The surface that this antibody Fv covered on the DUF2203 domain-containing protein comprised a largely hydrophobic patch between helices, an adjacent strand, and a helix and loop near the C-terminus. All structures and binding outcomes described here were predicted by computation, and none was measured.

Target sequence: MGSTQGFARLFTVEEANALIPGLRPVVEELLGTFREIRAEIEEAAGQAKLPLGSPELGKHLEERAVAPRLFDKVKRLIERIHSNGCLVNGPEAGLIDFPCLFNNEIVFLCWKYGEPGIGYWHRIPDGFAGRQPLLDLSSPEEGARVH

Starting Fv: VH: EVQLVESGGGLVQPGGSLRLSCAASGFTPFNPYSNWVRQAPGKGLEWVGEIKNEFSIYTTHYAESVKGRFTISRDDSKNSLYLQMNSLKTEDTAVYYCARDDSLFGDEDGSPPTLHPWGQGTTVTVSS VL: DIVMTQTPLSLSVTPGQPASISCKSSQSLLYSDGKTYLNWVLQKPGQSPQRLIYEASNRDSGVPDRFSGSGSGTDFTLKISRVEAEDVGVYYCMQNFRGYTFGQGTKLEIK

Co-folded model of the target and the binder:
Amino acid sequence: MGSTQGFARLFTVEEANALIPGLRPVVEELLGTFREIRAEIEEAAGQAKLPLGSPELGKHLEERAVAPRLFDKVKRLIERIHSNGCLVNGPEAGLIDFPCLFNNEIVFLCWKYGEPGIGYWHRIPDGFAGRQPLLDLSSPEEGARVH
Amino acid sequence: EVQLVESGGGLVQPGGSLRLSCAASGFTPFNPYSNWVRQAPGKGLEWVGEIKNEFSIYTTHYAESVKGRFTISRDDSKNSLYLQMNSLKTEDTAVYYCARDDSLFGDEDGSPPTLHPWGQGTTVTVSS
Amino acid sequence: DIVMTQTPLSLSVTPGQPASISCKSSQSLLYSDGKTYLNWVLQKPGQSPQRLIYEASNRDSGVPDRFSGSGSGTDFTLKISRVEAEDVGVYYCMQNFRGYTFGQGTKLEIK
Repeated sequence: MGSTQGFARLFTVEEANALIPGLRPVVEELLGTFREIRAEIEEAAGQAKLPLGSPELGKHLEERAVAPRLFDKVKRLIERIHSNGCLVNGPEAGLIDFPCLFNNEIVFLCWKYGEPGIGYWHRIPDGFAGRQPLLDLSSPEEGARVH
Repeated sequence: EVQLVESGGGLVQPGGSLRLSCAASGFTPFNPYSNWVRQAPGKGLEWVGEIKNEFSIYTTHYAESVKGRFTISRDDSKNSLYLQMNSLKTEDTAVYYCARDDSLFGDEDGSPPTLHPWGQGTTVTVSS
Repeated sequence: DIVMTQTPLSLSVTPGQPASISCKSSQSLLYSDGKTYLNWVLQKPGQSPQRLIYEASNRDSGVPDRFSGSGSGTDFTLKISRVEAEDVGVYYCMQNFRGYTFGQGTKLEIK
């Protein structure tokens, strides 16, 4: 796999869109697993009367059999996503970034779980909040590749 | 709760190198994004750079003033963050702080993390 | 980059009197999630920075209620209803809408 600036793969819009049907159920399961972990942490903190973020809570969670299994499940789901060459940004919100070479710059094509496909991109420092519509990149030429 | 302690500051000549460390304690369910912020003597705060976590395969980005000279890395097994500073200039003289996202998971809607908490800082002096 | 401009840069206040610090961003910090990505940070003499306010108006834990943040879009204000001696230091506004950018700081002194 050729790597540019540390990324395992660079995507076209079409290549990224082709992966989304297979990624959608993986990301859905990931989001569900995060909800379970949040519930487990909140229950453990309440039972132990410990503040969130305390080191004692982390130790308490390791002693509960469910929490280590849920953390391992997240790790496996993230590895499945990474095996396609894409990245998880903001994992609880289902944000997936696809490295893409555009105008001699590596940018991220951006997909949030629930969106029909790749409609946005952002520069690496700009993050999800700075994402821009794909059609505005380069009017007629770039718009033709979205579909 | 989560506490951050920087170390590795000192006196170095222009053109030299120095490696800073930031050790974290406390619990987070996943490794947070981490940042370096600096403050030159008598000046305001300046963001230096960010490293994300394993989910983004540790993507980094830097302020323009340090690109190509500074490298942020982390070792999650040691709860440690590093700043490798090369080709140091007198303008890099500052107190260096590490700072984190204080959210348990980050924001659920994908909002950028905030700088909280902060470490105590470590001083770097670049002088002949 | 988003430029953050604070006024005043220095403020001298009699104990017990109110103080007000303004911060203006070069673009809106209101995101589509309804949140405003503006923070206030205090650096007391000889200490590291500490966050006081996040999302324009939310006080961090342990911050006294005499501190309040307000504003939206591009114009923000930090108010201290009654300044105390422990409030001396430099106050920074900071945006986290896109990367991180700080204002120049406002030095608060007791008269």

HC and LC mark the binder's heavy and light chains, and residues are numbered sequentially along each chain. At the start, HC F27, P29, F30 and F105 lay against the target's helices, HC F55 reached both helices and strand, and LC Y31 and R98 met the C-terminal region. Each trial was compared with the parent sequence, the best design up to that point.

## Trial 1: HC E54N

HC E54N greatly reduced predicted binding. This CDR-H2 glutamate had only grazed target H82, yet with asparagine the Fv could not be placed reliably. The charge may have mattered to the loop, but so slight a contact did not explain the loss.

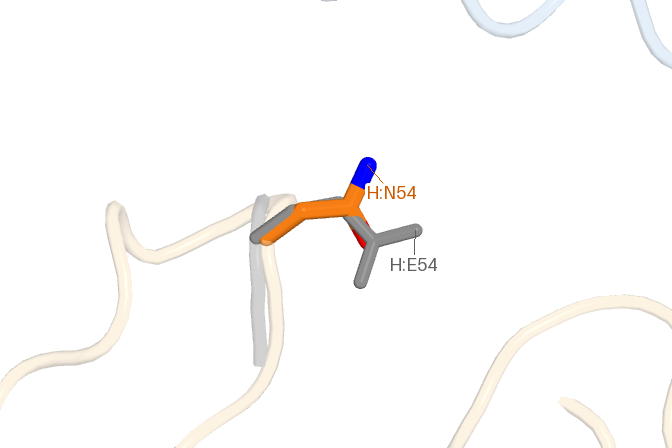
HC E54N, with the old side chain gray and the new one orange; target residues, blue in the close-ups, are too distant to appear here. Only one of the repeated predictions is pictured each time, with dashes for its possible hydrogen bonds; the text counts only contacts that most of the models share.

## Trial 2: HC F105D

Predicted binding was sharply reduced by HC F105D. The CDR-H3 phenylalanine had rested against target I37, R38, I41 and E92, whereas aspartate held no stable contact. HC F55 also lost its backbone hydrogen bond with target V88. A short, charged side chain probably could not replace a ring covering two isoleucines, even with an arginine nearby.

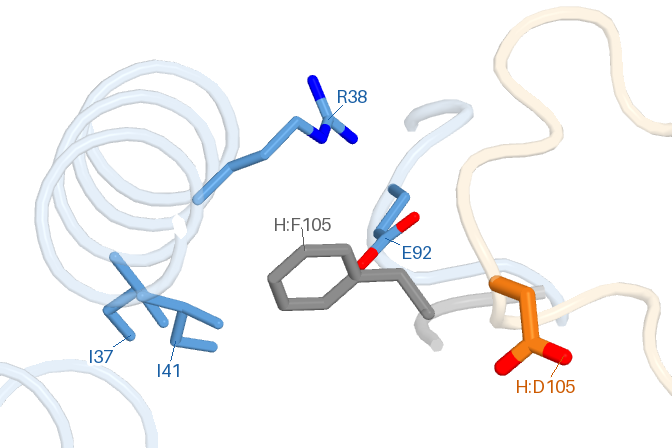
HC F105D with target I37, R38, I41 and E92.

## Trial 3: HC S56E

With HC S56E, predicted binding was strongly reduced. The CDR-H2 serine had lightly touched target L87 and V88, and the mutant gave no dependable model of the complex. Glutamate may have been too long, or too costly to bury, beside this strand.

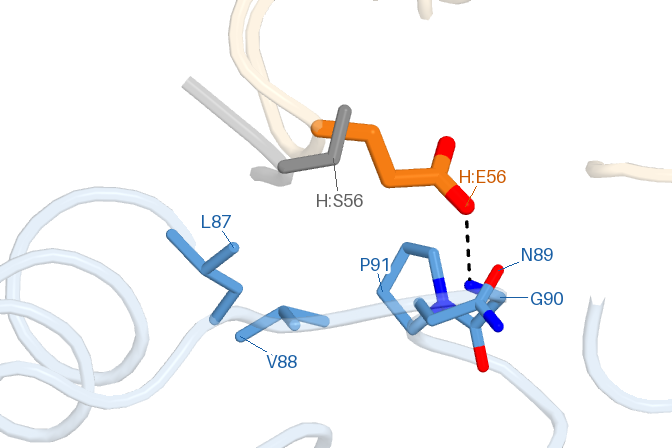
HC S56E beside target L87 through P91.

## Trial 4: HC I57R

HC I57R improved predicted binding and entered the parent sequence. Like isoleucine, the CDR-H2 arginine lay against target H82 and L87, while HC F105 lost contact with target I37. Arginine's long hydrocarbon stem can preserve packing while its charged tip stays solvated, although the contacts did not account for the gain.

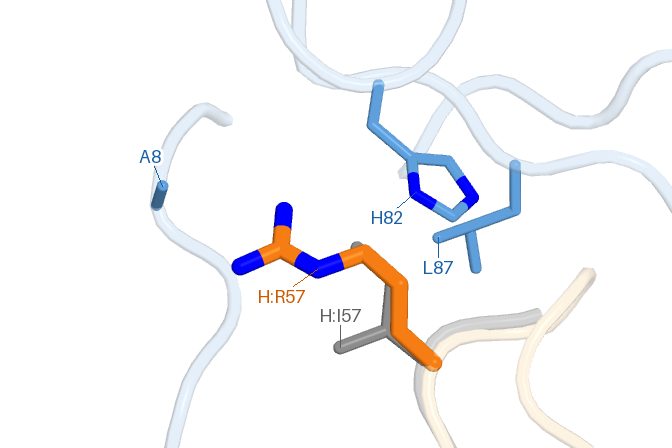
HC I57R with target A8, H82 and L87.

## Trial 5: HC F55R/S56A and LC Y31F

Together, HC F55R/S56A and LC Y31F greatly reduced predicted binding. HC F55 had nestled among target F34, V74, I78, V88 and P91, its backbone hydrogen-bonded to target H82 and V88. Arginine retained only the I78 contact. HC A56 lacked the serine's hydrogen bond to the target V88 backbone, and the ring at LC 31 moved from target F128 and A129 to A129 and G130. Placing a charge in a hydrophobic pocket was the likeliest cause, though the mutations were not separated.

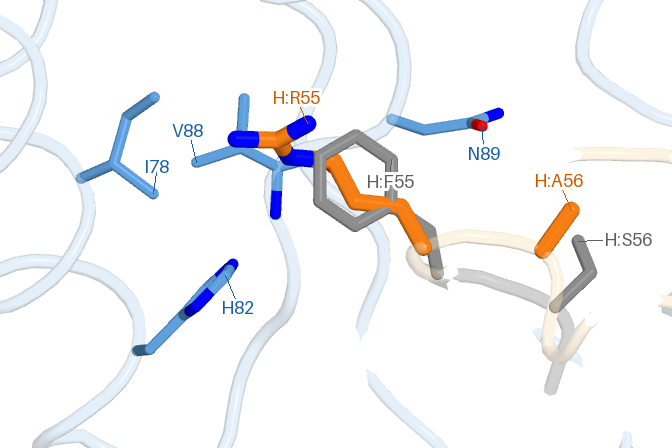
HC F55R/S56A with target I78, H82, V88 and N89, the old binder overlaid on the new pose.

## Trial 6: HC D109I

Predicted binding was much reduced with HC D109I. The CDR-H3 aspartate had only brushed target A93, while isoleucine met target L31, F34 and R35 in a shifted pose. HC F55 lost its contact with target F34 and its backbone bond with V88. The new hydrophobic contacts apparently came at the expense of a better existing fit.

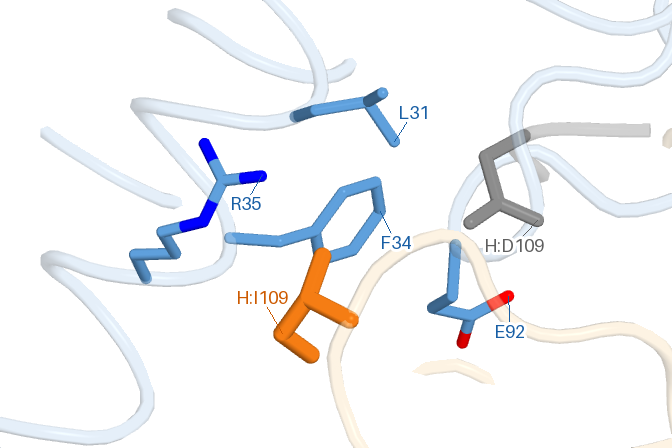
HC D109I with target L31, F34, R35 and E92, the old binder overlaid on the new pose.

## Trial 7: HC G110W

HC G110W reduced predicted binding severely. The CDR-H3 glycine had sat lightly against target G90, A93, L95 and F128. Tryptophan instead lay on target R38, I41, E42 and L52, and the Fv moved, breaking the hydrogen bond from HC Y33 to target N89 and parting HC F55 from target F34. The original pose probably had no room for so large a ring.

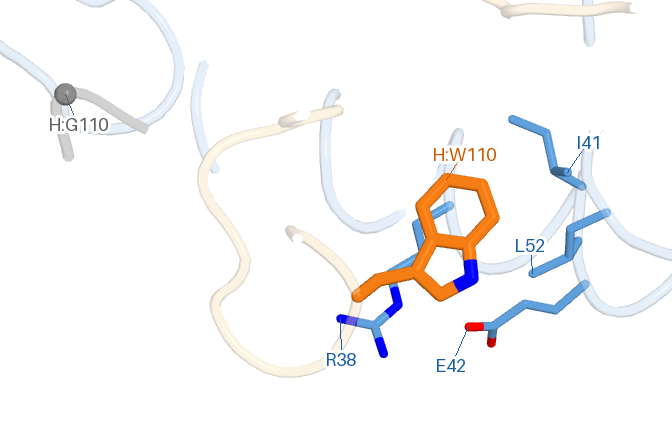
HC G110W with target R38, I41, E42 and L52, the old binder overlaid on the new pose.

## Trial 8: HC S56A and LC F97L/R98K

Predicted binding was improved by HC S56A with LC F97L/R98K, and all three were carried forward. Where serine had hydrogen-bonded to the target V88 backbone, HC A56 did so through its own backbone, which needs no hydroxyl. In CDR-L3, LC 97 remained marginal near target A129, and LC K98 traded the arginine's salt bridge with target D126 for contact with G130. HC T59 gained contact with target F108, while HC E108 let go of target E92 and A93. No single mutation could be credited.

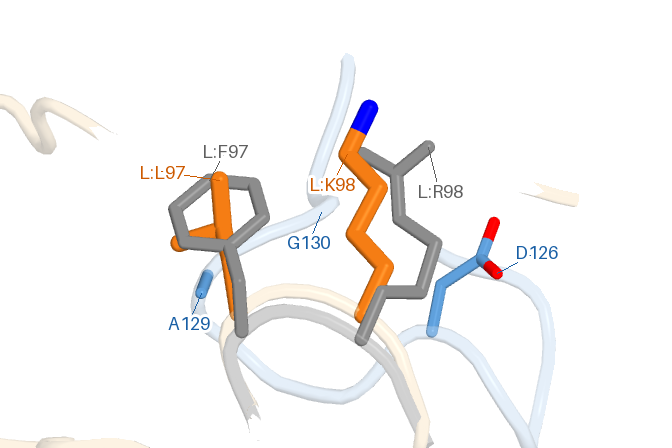
LC F97L/R98K with target D126, A129 and G130.

## Trial 9: HC S34M

HC S34M reduced predicted binding. Neither residue at this CDR-H1 position engaged the target steadily, but HC T59, L104 and F105 lost contact with target F108, L52 and I41, respectively. The larger methionine may have disturbed the binding loops from within the Fv.

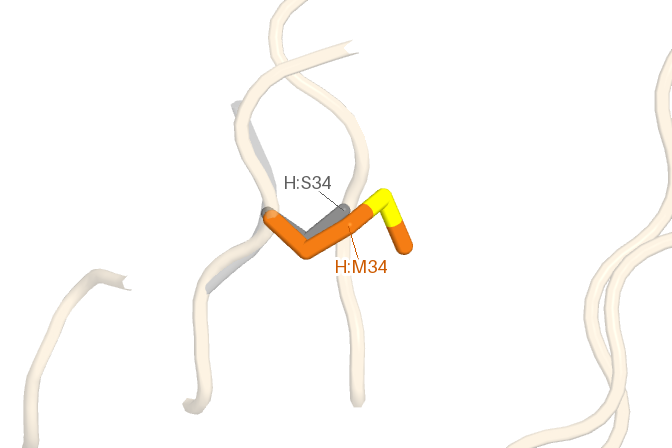
HC S34M, with no target residue near enough to draw.

## Trial 10: HC L104Y

Predicted binding was essentially unchanged by HC L104Y, so the parent sequence stayed. Tyrosine kept the CDR-H3 leucine's contact with target L52, hydrogen-bonded to that residue's backbone and reached target I41, while HC T59 left target F108. The site accommodated an aromatic ring, but the added contacts brought no net benefit.

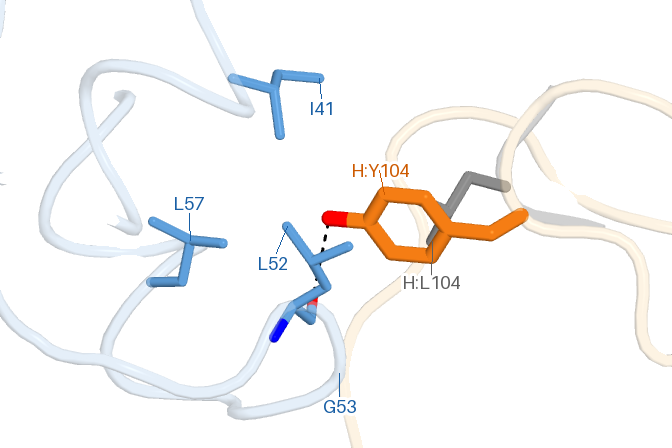
HC L104Y with target I41, L52, G53 and L57.

## Trial 11: HC H116N

HC H116N left predicted binding about the same and was not kept. Neither side chain at this CDR-H3 position made a lasting target contact, which may explain the tolerance. Elsewhere, HC E108 regained target E92 and A93, and HC T59 lost target F108.

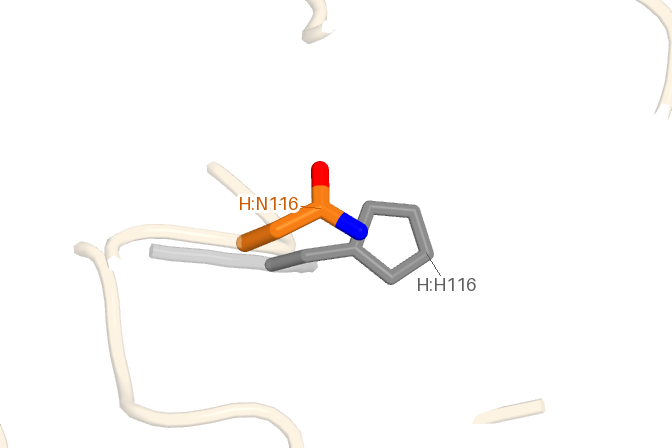
HC H116N, with no target residue within drawing distance.

## Trial 12: LC Y31I

With LC Y31I, predicted binding was effectively unchanged, and the parent sequence kept tyrosine. Both CDR-L1 side chains rested on target A129. In the mutant, LC Y37 also reached that residue, and HC E108 met target E92. An aliphatic side chain seemed to cover the small alanine as well as a ring did.

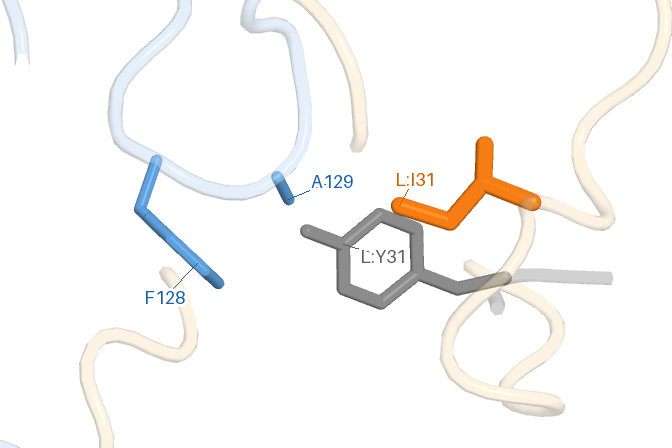
LC Y31I with target F128 and A129.

## Trial 13: HC T114S and LC T36S/D60A

Combining HC T114S with LC T36S/D60A sharply reduced predicted binding. None of these positions contacted the target steadily before or after. Nevertheless, the pose shifted, and HC F55 lost target F34, V74 and its backbone bond with V88. An indirect effect on loop support was plausible, but the contacts pointed to no particular mutation.

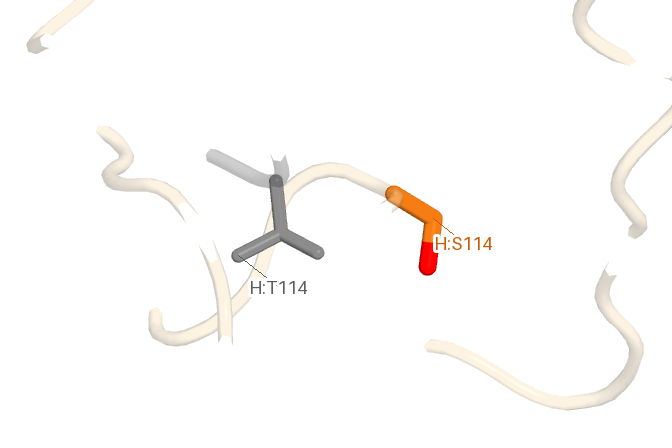
HC T114S, with no target residue close enough to show.

## Trial 14: HC K52M/L104Y and LC D60A

Predicted binding was greatly reduced by HC K52M/L104Y with LC D60A. In the parent sequence, HC K52 had skimmed target N89 and I124, HC L104 had touched target L52, and LC D60 had no regular partner on the target. The mutant yielded no trustworthy pose. Because HC L104Y alone was neutral, suspicion fell on the other two mutations, though neither was tried singly.

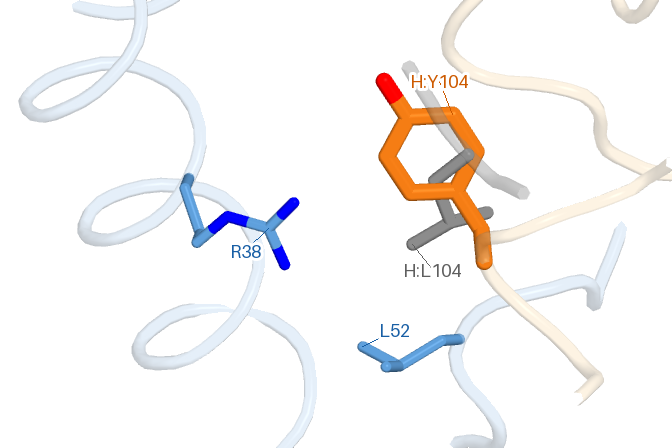
HC L104Y with target R38 and L52, the variant overlaid on the earlier design's pose.

## Trial 15: HC D107N

HC D107N made no appreciable difference to predicted binding and was not adopted. Both CDR-H3 residues only brushed target N89 and G90, with asparagine also grazing P91, and HC T59 lost target F108. The negative charge appeared dispensable here.

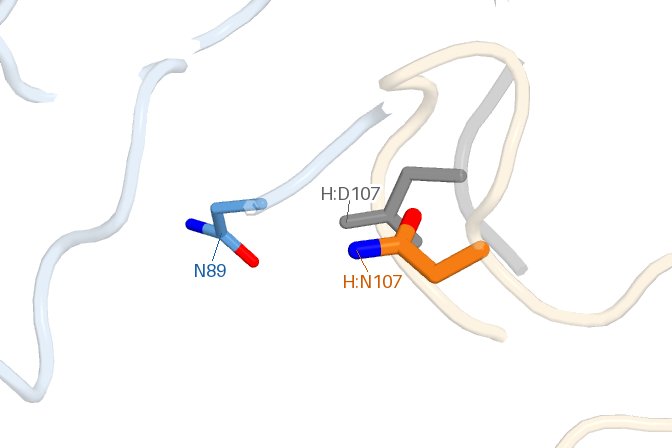
HC D107N with target N89.

## Trial 16: HC F55W

Predicted binding was reduced by HC F55W. Tryptophan preserved the backbone hydrogen bonds and the contacts with target F34, V74, I78 and P91, but no longer packed against V88. HC T59 again lost target F108, as it had in several neutral trials. The pocket probably fitted phenylalanine better than the bulkier indole.

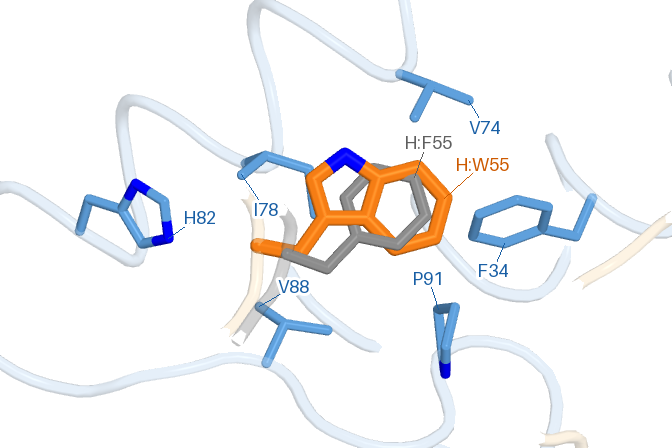
HC F55W among target F34, V74, I78, H82, V88 and P91.

## Trial 17: HC A56V

HC A56V strongly reduced predicted binding. Valine pressed against target N89 and lost the alanine's backbone hydrogen bond with target V88. Its branched side chain probably held the loop away from the strand, a size limit that would also fit the result with glutamate.

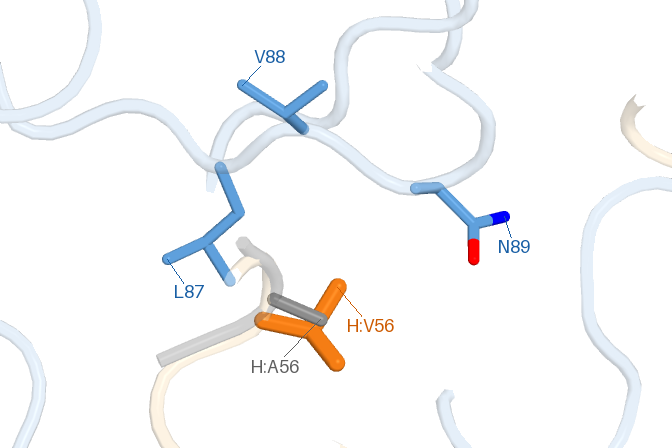
HC A56V with target L87, V88 and N89.

## The resulting design

The best design carried HC S56A/I57R and LC F97L/R98K, from trials 4 and 8. Its predicted binding was greatly improved over the start, and its interface was modelled with confidence.

Final Fv: VH: EVQLVESGGGLVQPGGSLRLSCAASGFTPFNPYSNWVRQAPGKGLEWVGEIKNEFARYTTHYAESVKGRFTISRDDSKNSLYLQMNSLKTEDTAVYYCARDDSLFGDEDGSPPTLHPWGQGTTVTVSS VL: DIVMTQTPLSLSVTPGQPASISCKSSQSLLYSDGKTYLNWVLQKPGQSPQRLIYEASNRDSGVPDRFSGSGSGTDFTLKISRVEAEDVGVYYCMQNLKGYTFGQGTKLEIK

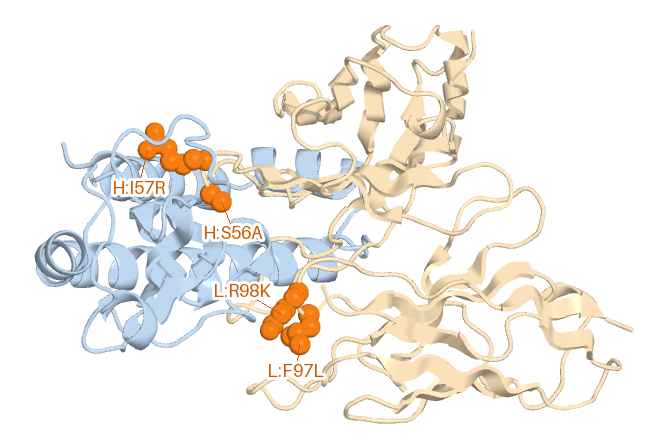
The whole final complex, with the target pale blue, the binder pale orange and the side chains that differ from the start as orange spheres.

The predictions favored a binder that laid hydrophobic rings on the target's helices and brought its backbone close to the strand. Phenylalanine suited HC 55, among target F34, V74, I78, V88 and P91, and HC 105, over target F34, I37, R38 and I41. HC 56 called for a small residue, with alanine allowing a backbone bond to target V88. Arginine was preferred to isoleucine at HC 57, and in the final model it hydrogen-bonded to the target H82 backbone. HC F27, P29 and F30 extended the helical contact and HC Y33 bonded to target N89, although none of these was varied. HC 104 and LC 31 accepted either the aliphatic residue or the tyrosine tried there.

The predictions disfavored charge at the aromatic anchors, larger side chains at HC 34, 55 and 56, and bulky hydrophobic residues at HC 109 and 110, which made new contacts but displaced the Fv. They also favored keeping HC E54, a reminder that a residue with little target contact was not necessarily free to change.